# Fitting a minibinder to a charged surface on a GIY-YIG protein

A surface crowded with lysines and arginines poses a chemical problem: its charged groups are comfortable in water, and a binder that covers them must replace the interactions they lose. The site on this target, a GIY-YIG domain-containing protein from Shewanella, mixed such residues with glutamates, aromatic rings and aliphatic side chains.

Target sequence: MTTSKKPAIVASAWFLYMVKCHNGHLYTGVTTDVSRRFAEHQAGGVKAAKFLKGKGPLTLVYQESQPDRSRALKREIAVKKLTRKQKLAMIASYENAQAKAT

Starting minibinder, 93 residues: SKLAKKLAKKLVKEAAKSDDLDEIAELIGKIVKLDFDAAIIAETKVAEKLVKKKEPEKKANEIADKFEKLNPDSQFQGDSLVDRVIAYKDLLQ

All structures and binding outcomes described here came from computation, not measurement. Each mutant was built from the best design so far, called the reference, and compared with it. Swapped residues always belonged to the binder, which met the target through helices 3, 4 and 5 and the loop before helix 5.

## Helix 5 and the flanking helices

The first mutant changed phenylalanine 36 to isoleucine and asparagine 61 to aspartate. Phe36, on helix 3, had rested against target Lys80 and Lys81, while Asn61, on helix 4, had hydrogen-bonded to the backbone of target Val46. Predicted binding was weaker, and no reliable bound arrangement emerged. Aspartate cannot donate a hydrogen bond as asparagine does, but losing the aromatic ring may also have mattered.

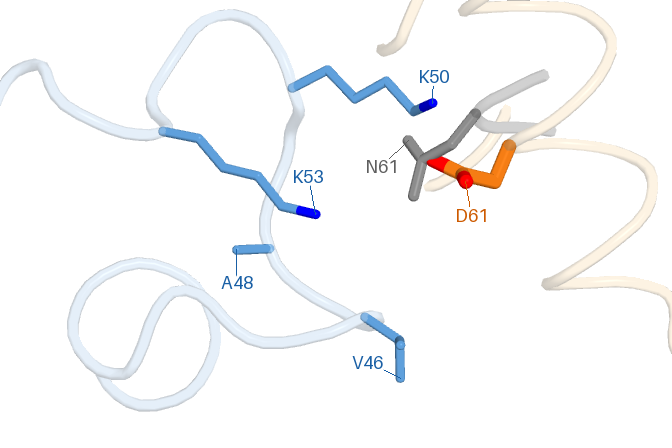
Asparagine 61 to aspartate, with the old side chain gray, the new one orange, and target Val46, Ala48, Lys50 and Lys53 blue. Dashes in these pictures mark polar contacts in a single prediction; only those that persist from model to model count as bonds in the text.

Next came glutamate 57 to leucine, aspartate 65 to serine and aspartate 83 to leucine. Glu57 had touched target Val46, and Asp65 had paired with target Lys50. Asp83, on helix 5, had hydrogen-bonded to target Tyr17 and Tyr27 and formed a salt bridge with Arg37. The combination was predicted to be very harmful. The binder could not be placed confidently, plausibly because the replacements lacked the charge that had sustained those salt bridges.

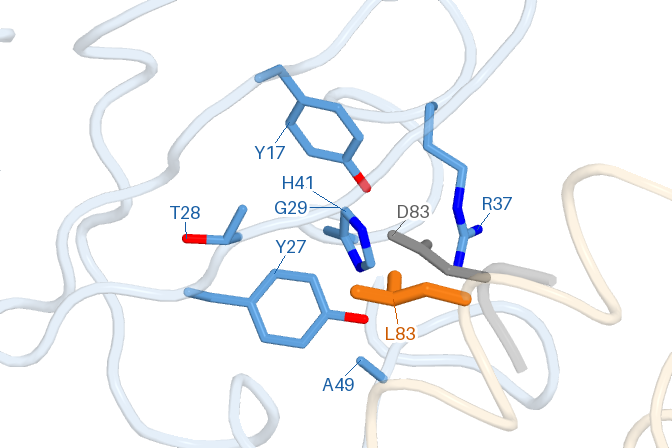
Aspartate 83 to leucine, laid onto the earlier design's pose, near target Tyr17, Tyr27 and Arg37.

Another mutant combined phenylalanine 36 to proline with aspartate 79 to tyrosine. Phe36 had covered target Lys80 and Lys81; Asp79, in the loop, had lain against target Tyr27, Ala49 and Phe51, hydrogen-bonding to the Phe51 backbone. Predicted binding was far weaker, with no dependable model of the complex. Proline lacks a backbone amide hydrogen and might have disturbed helix 3, although this mutant alone could not separate the swaps.

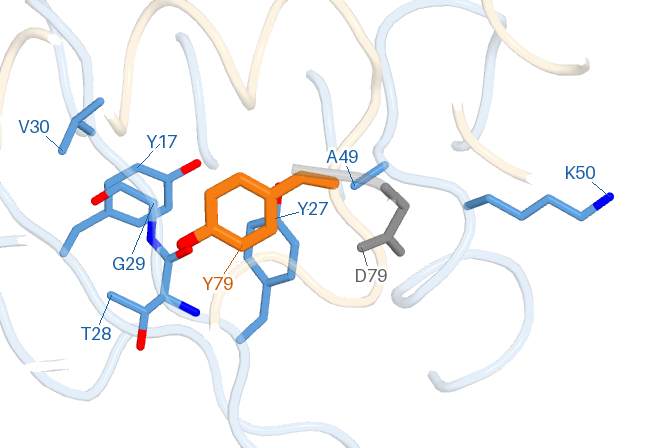
Aspartate 79 to tyrosine, overlaid on the earlier design's pose, beside target Tyr27, Ala49 and Lys50.

Within helix 5, valine 82 to glutamate accompanied aspartate 83 to leucine. Val82 had contacted target Lys47 and Ala49, and Asp83 had engaged target Tyr17, Tyr27 and Arg37. The pair gave much weaker predicted binding and left the binder's position unresolved. Leucine can accept no side-chain hydrogen bonds, so suspicion fell again on position 83, without clearing Glu82.

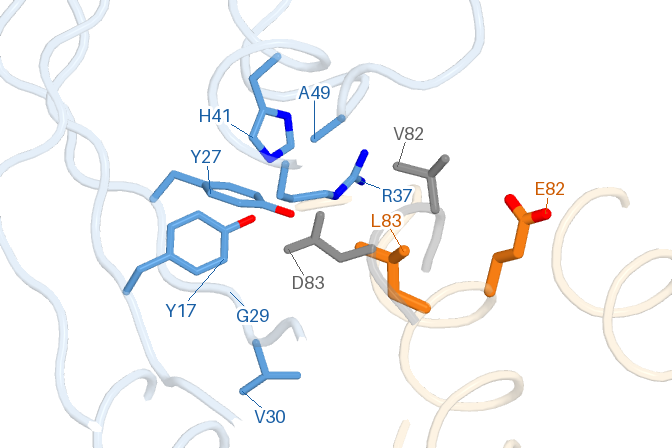
Aspartate 83 to leucine and valine 82 to glutamate, with target Tyr17, Tyr27, Arg37 and Ala49.

Phenylalanine 36 to tyrosine, isoleucine 40 to tyrosine and isoleucine 86 to glutamate were tried together. On the target, Phe36 had met Lys80 and Lys81, Ile40 had met Leu73 and Ile77, and Ile86 had met Lys47. These swaps were predicted to be harmful. No trustworthy contacts could be read, but each swap added polarity where a nonpolar side chain had packed, which may have been costly.

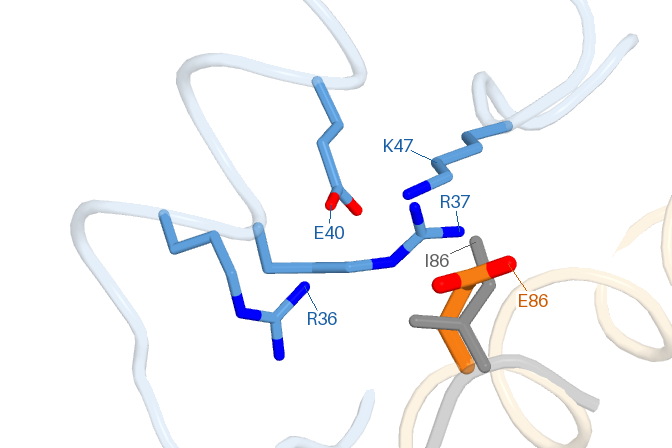
Isoleucine 86 to glutamate, among target Arg36, Arg37, Glu40 and Lys47.

The following mutant carried phenylalanine 36 to lysine, glutamine 77 to serine and aspartate 83 to tryptophan. Phe36 had leaned on the target lysines, Gln77 had grazed target Leu26, Tyr27, Thr28 and Lys80, and Asp83 had held the target tyrosines and Arg37. Predicted binding became far weaker, and the complex was uncertain. Lys36 may have been repelled by the target lysines, while a bulky indole probably fitted poorly in place of a small carboxylate.

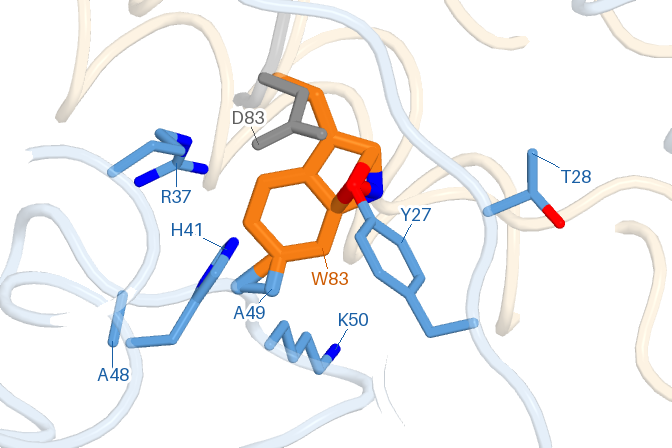
Aspartate 83 to tryptophan, near target Tyr27, Arg37 and His41.

## The loop and neighboring contacts

Lysine 10 to arginine was paired with aspartate 79 to tyrosine. Lys10, on helix 1, had made no lasting target contact, whereas Asp79 had touched target Tyr27, Ala49 and Phe51. The pair was predicted to be harmless but brought no gain, so the reference stayed. Neither new residue engaged the target consistently. The Asp79 contacts therefore seemed dispensable, suggesting that proline had been the larger problem in the earlier Tyr79 mutant.

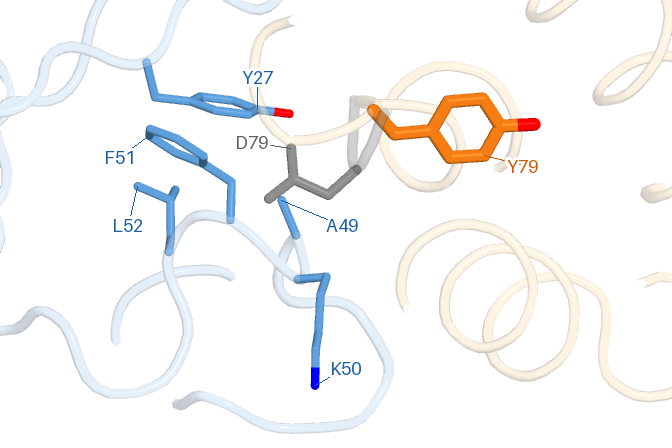
Aspartate 79 to tyrosine, with target Tyr27, Ala49 and Phe51.

Aspartate 65 to glutamate, glutamine 77 to asparagine and isoleucine 86 to proline followed. Asp65 had bridged to target Lys50, Gln77 had brushed the target around Tyr27, and Ile86 had rested on target Lys47. Weaker predicted binding resulted, without a reliable placement. Proline within helix 5 was the likeliest cause, since it interrupts helical hydrogen bonding and the other swaps were conservative.

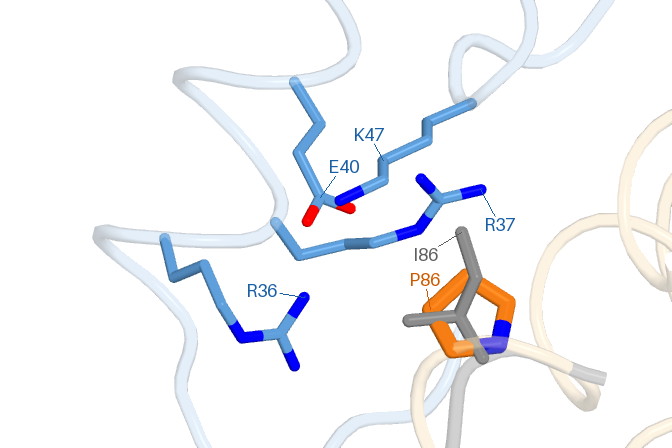
Isoleucine 86 to proline, beside target Arg36, Arg37, Glu40 and Lys47.

The next swaps were isoleucine 40 to histidine, glutamate 57 to glycine and serine 80 to asparagine. Ile40 had contacted target Leu73 and Ile77, Glu57 had touched target Val46, and Ser80 had hydrogen-bonded to target Lys80. This set was predicted to be harmful, and the starting design remained the reference. The geometry was too uncertain to explain why, though poorer nonpolar packing or a glycine-loosened helix 4 was plausible.

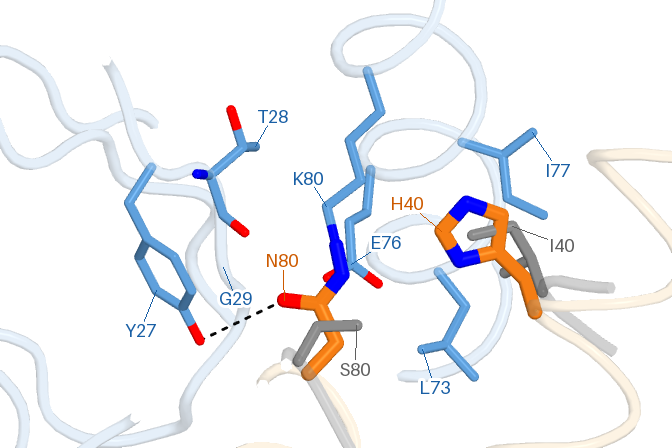
Serine 80 to asparagine and isoleucine 40 to histidine, with target Tyr27, Leu73, Ile77 and Lys80.

## Facing the target helix from Arg69 to Lys81

One mutant changed only arginine 84 to lysine, on helix 5. Arg84 had formed a salt bridge with target Glu76 while lying near the positive charge of target Lys80. Predicted binding was far stronger, and this mutant became the reference.

Lys84 kept the salt bridge, packed against target Val30 and no longer crowded target Lys80. Binder Asp83 gained a hydrogen bond to the Val30 backbone, although binder Glu43 now approached the like-charged Glu76. The slimmer lysine probably allowed closer seating with less repulsion from Lys80.

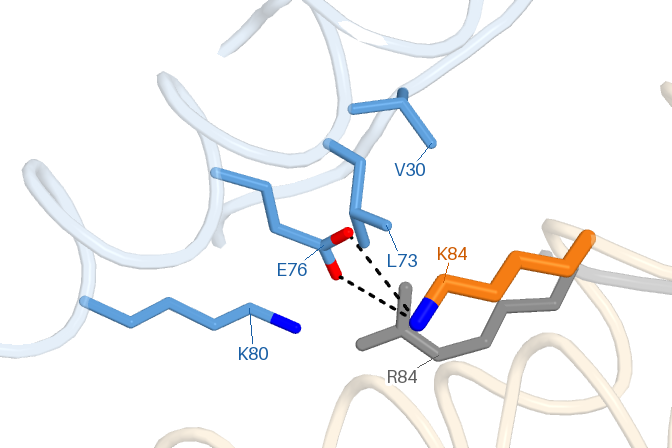
Arginine 84 to lysine, among target Val30, Leu73, Glu76 and Lys80.

That reference received lysine 58 to arginine, serine 80 to threonine and lysine 84 to arginine. Lys58 had skimmed target Val46, Ser80 had bonded to target Lys80, and Lys84 had engaged target Val30 and Glu76. Predicted binding was weaker. Arg58 stayed marginal, Thr80 kept its hydrogen bond and touched target Tyr27, and binder Asp83 bonded to target His41. Arg84, however, lost Val30 and again neared target Lys80, which likely outweighed those additions.

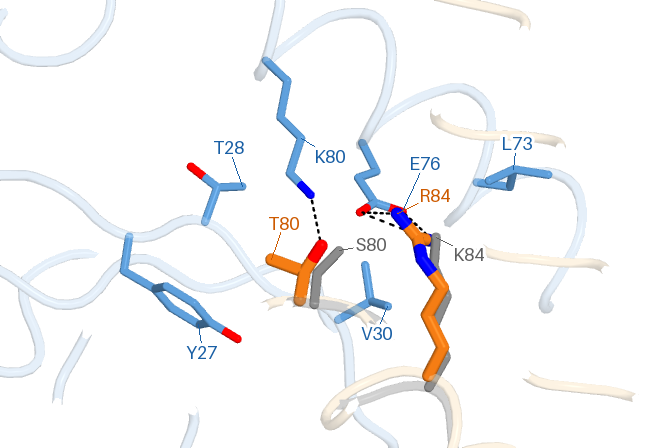
Serine 80 to threonine and lysine 84 to arginine, with target Tyr27, Val30, Glu76 and Lys80.

Threonine 44 to aspartate came with aspartate 79 to glutamate. Thr44, on helix 3, had scarcely reached target Arg69 and Leu73; Asp79 had contacted target Ala49 and Phe51, including the latter's backbone. The pair was predicted to be helpful and was carried forward.

Asp44 packed against Leu73 and took over the Arg69 salt bridge from binder Glu48. Glu79 lost the backbone hydrogen bond but lay along target Ala49, Lys50 and Phe51, and binder Lys84 also reached Leu73. A better-placed partner for Arg69 may have contributed, though neither swap was tested alone.

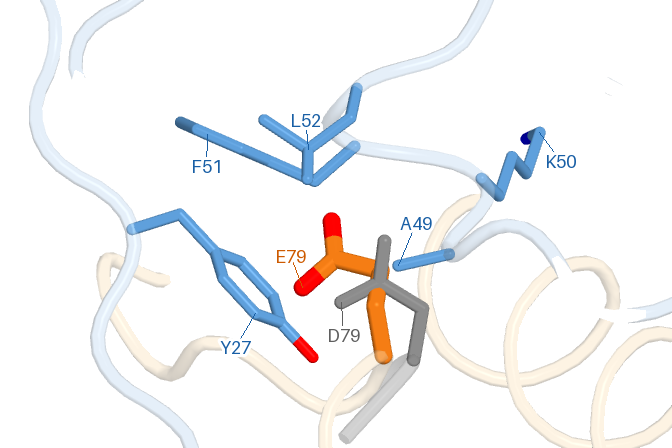
Aspartate 79 to glutamate, beside target Ala49, Lys50 and Phe51.

## Across the interface, from helix 3 to target Trp14

Phenylalanine 36 to glutamine, aspartate 44 to glutamate and isoleucine 86 to aspartate came next. On the target, Phe36 had covered Lys80 and Lys81, Asp44 had engaged Arg69 and Leu73, and Ile86 had lain against Arg37 and Lys47. Much weaker binding was predicted. Glu44 retained its partners, but Gln36 only grazed Lys80. Asp86 gained a salt bridge with target Arg36 while approaching target Glu40. Lost packing and acid-acid repulsion probably cost more than the new bridge returned.

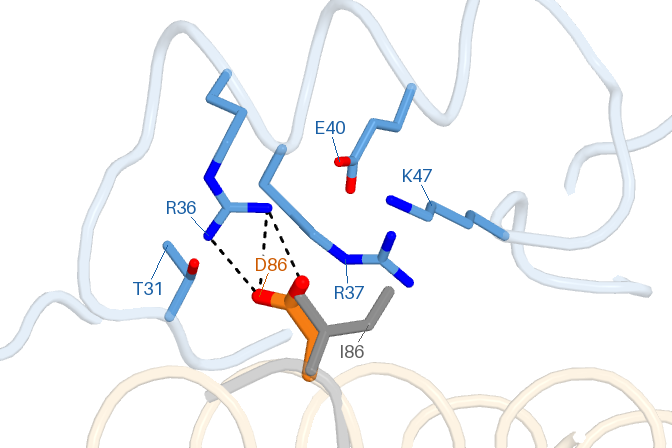
Isoleucine 86 to aspartate, with target Arg36, Arg37, Glu40 and Lys47.

Isoleucine 40 to arginine was combined with leucine 91 to tyrosine. Ile40 had sat against target Glu76 and Ile77, and Leu91, on helix 5, against target Trp14. Together they were predicted to be very harmful. Arg40 touched Ile77 but brought positive charge beside target Lys80, binder Phe36 lost its lysine contacts, and Tyr91 left Trp14 to brush target Ser12 and Thr32. Repulsion and lost packing seemed responsible, despite a restored bridge between binder Glu48 and target Arg69.

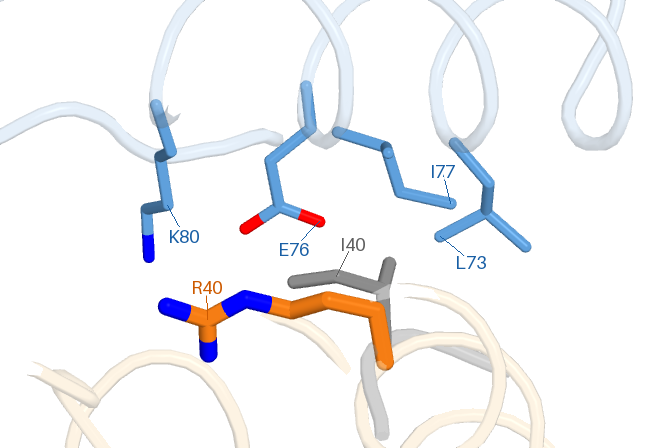
Isoleucine 40 to arginine, near target Leu73, Glu76, Ile77 and Lys80.

A further mutant made the swaps glutamine 77 to asparagine, glycine 78 to valine and leucine 91 to glutamate. In this reference, Gln77 had hydrogen-bonded to the target backbone at Leu26 and Thr28, Gly78 had lacked a steady partner, and Leu91 had touched target Trp14. Predicted binding was stronger, making this the new reference.

Asn77 traded the backbone bonds for packing against target Phe51, which Val78 lightly touched. Glu91 stayed against Trp14 and added a hydrogen bond to it. That bond or a stiffer loop could have helped, but the contributions were not separable.

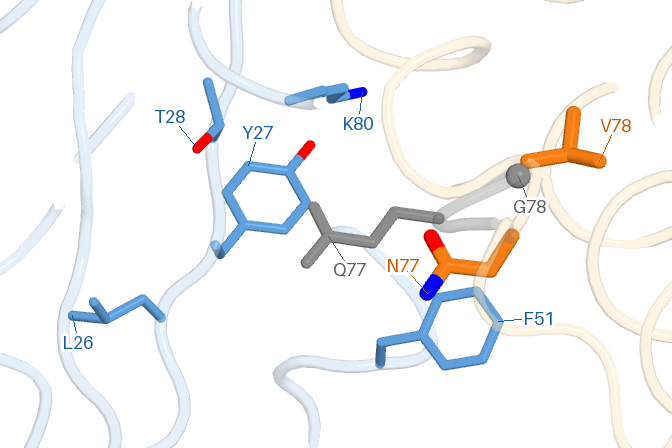
Glutamine 77 to asparagine and glycine 78 to valine, with target Leu26, Thr28 and Phe51.

Glutamate 57 to leucine was then joined with lysine 84 to arginine. Glu57 had rested on target Val46, while Lys84 had touched target Val30 and Leu73 and paired with Glu76. Predicted binding was far weaker. Leu57 shifted to target Lys47, and binder Asn61 lost hydrogen bonds to the backbone of target Ala48 and Lys50. Arg84 kept the salt bridge but gave up the packing and neared target Lys80. Arginine again looked a poor fit, though Leu57 may have added to the loss.

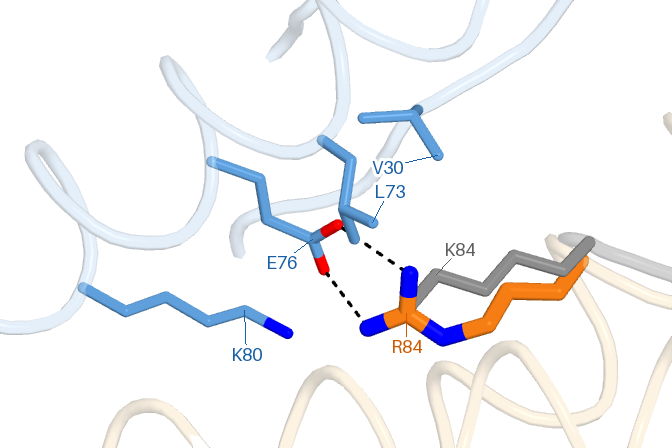
Lysine 84 to arginine, among target Val30, Leu73, Glu76 and Lys80.

## The whole interface

The best design differed from the start by carrying Asp44, Asn77, Val78, Glu79, Lys84 and Glu91. Its predicted binding was far stronger than the starting design's, and its interface was modelled with confidence.

Final sequence: SKLAKKLAKKLVKEAAKSDDLDEIAELIGKIVKLDFDAAIIAEDKVAEKLVKKKEPEKKANEIADKFEKLNPDSQFNVESLVDKVIAYKDELQ

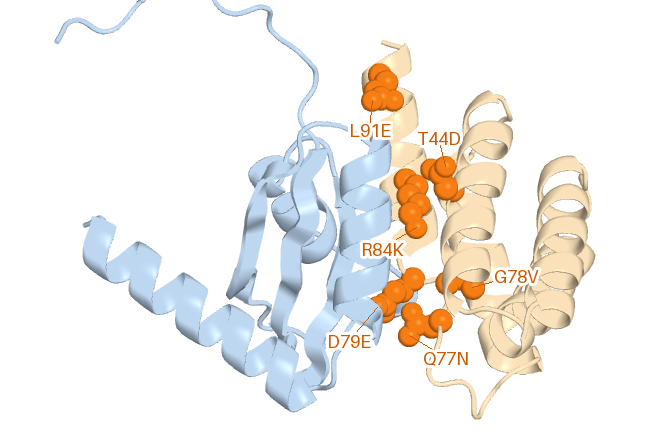
The final complex, with the target pale blue, the binder pale orange, and side chains that differ from the start as orange spheres.

The predictions favored an interface centered on binder helix 5. The clearest preference, isolated by a single swap, was lysine over arginine at position 84, pairing with target Glu76 while avoiding target Lys80. Position 83 appeared to need a carboxylate for target Tyr17, Tyr27 and Arg37: every mutant with leucine or tryptophan there had far weaker predicted binding, although each carried other swaps.

Around that center, on evidence from combined swaps, the predictions favored keeping nonpolar Phe36, Ile40 and Ile86, and placing acids at position 44, facing target Arg69, and position 91, facing target Trp14. Binder Asp37, Asp65 and Asp90 supplied further salt bridges, and the Asn61 amide reached the target backbone. The loop at positions 77 to 79 was more tolerant. The predictions argued against prolines in the contacting helices, polar replacements at positions 36, 40 and 86, positive charge beside target Lys80, and an acid at position 86 near target Glu40.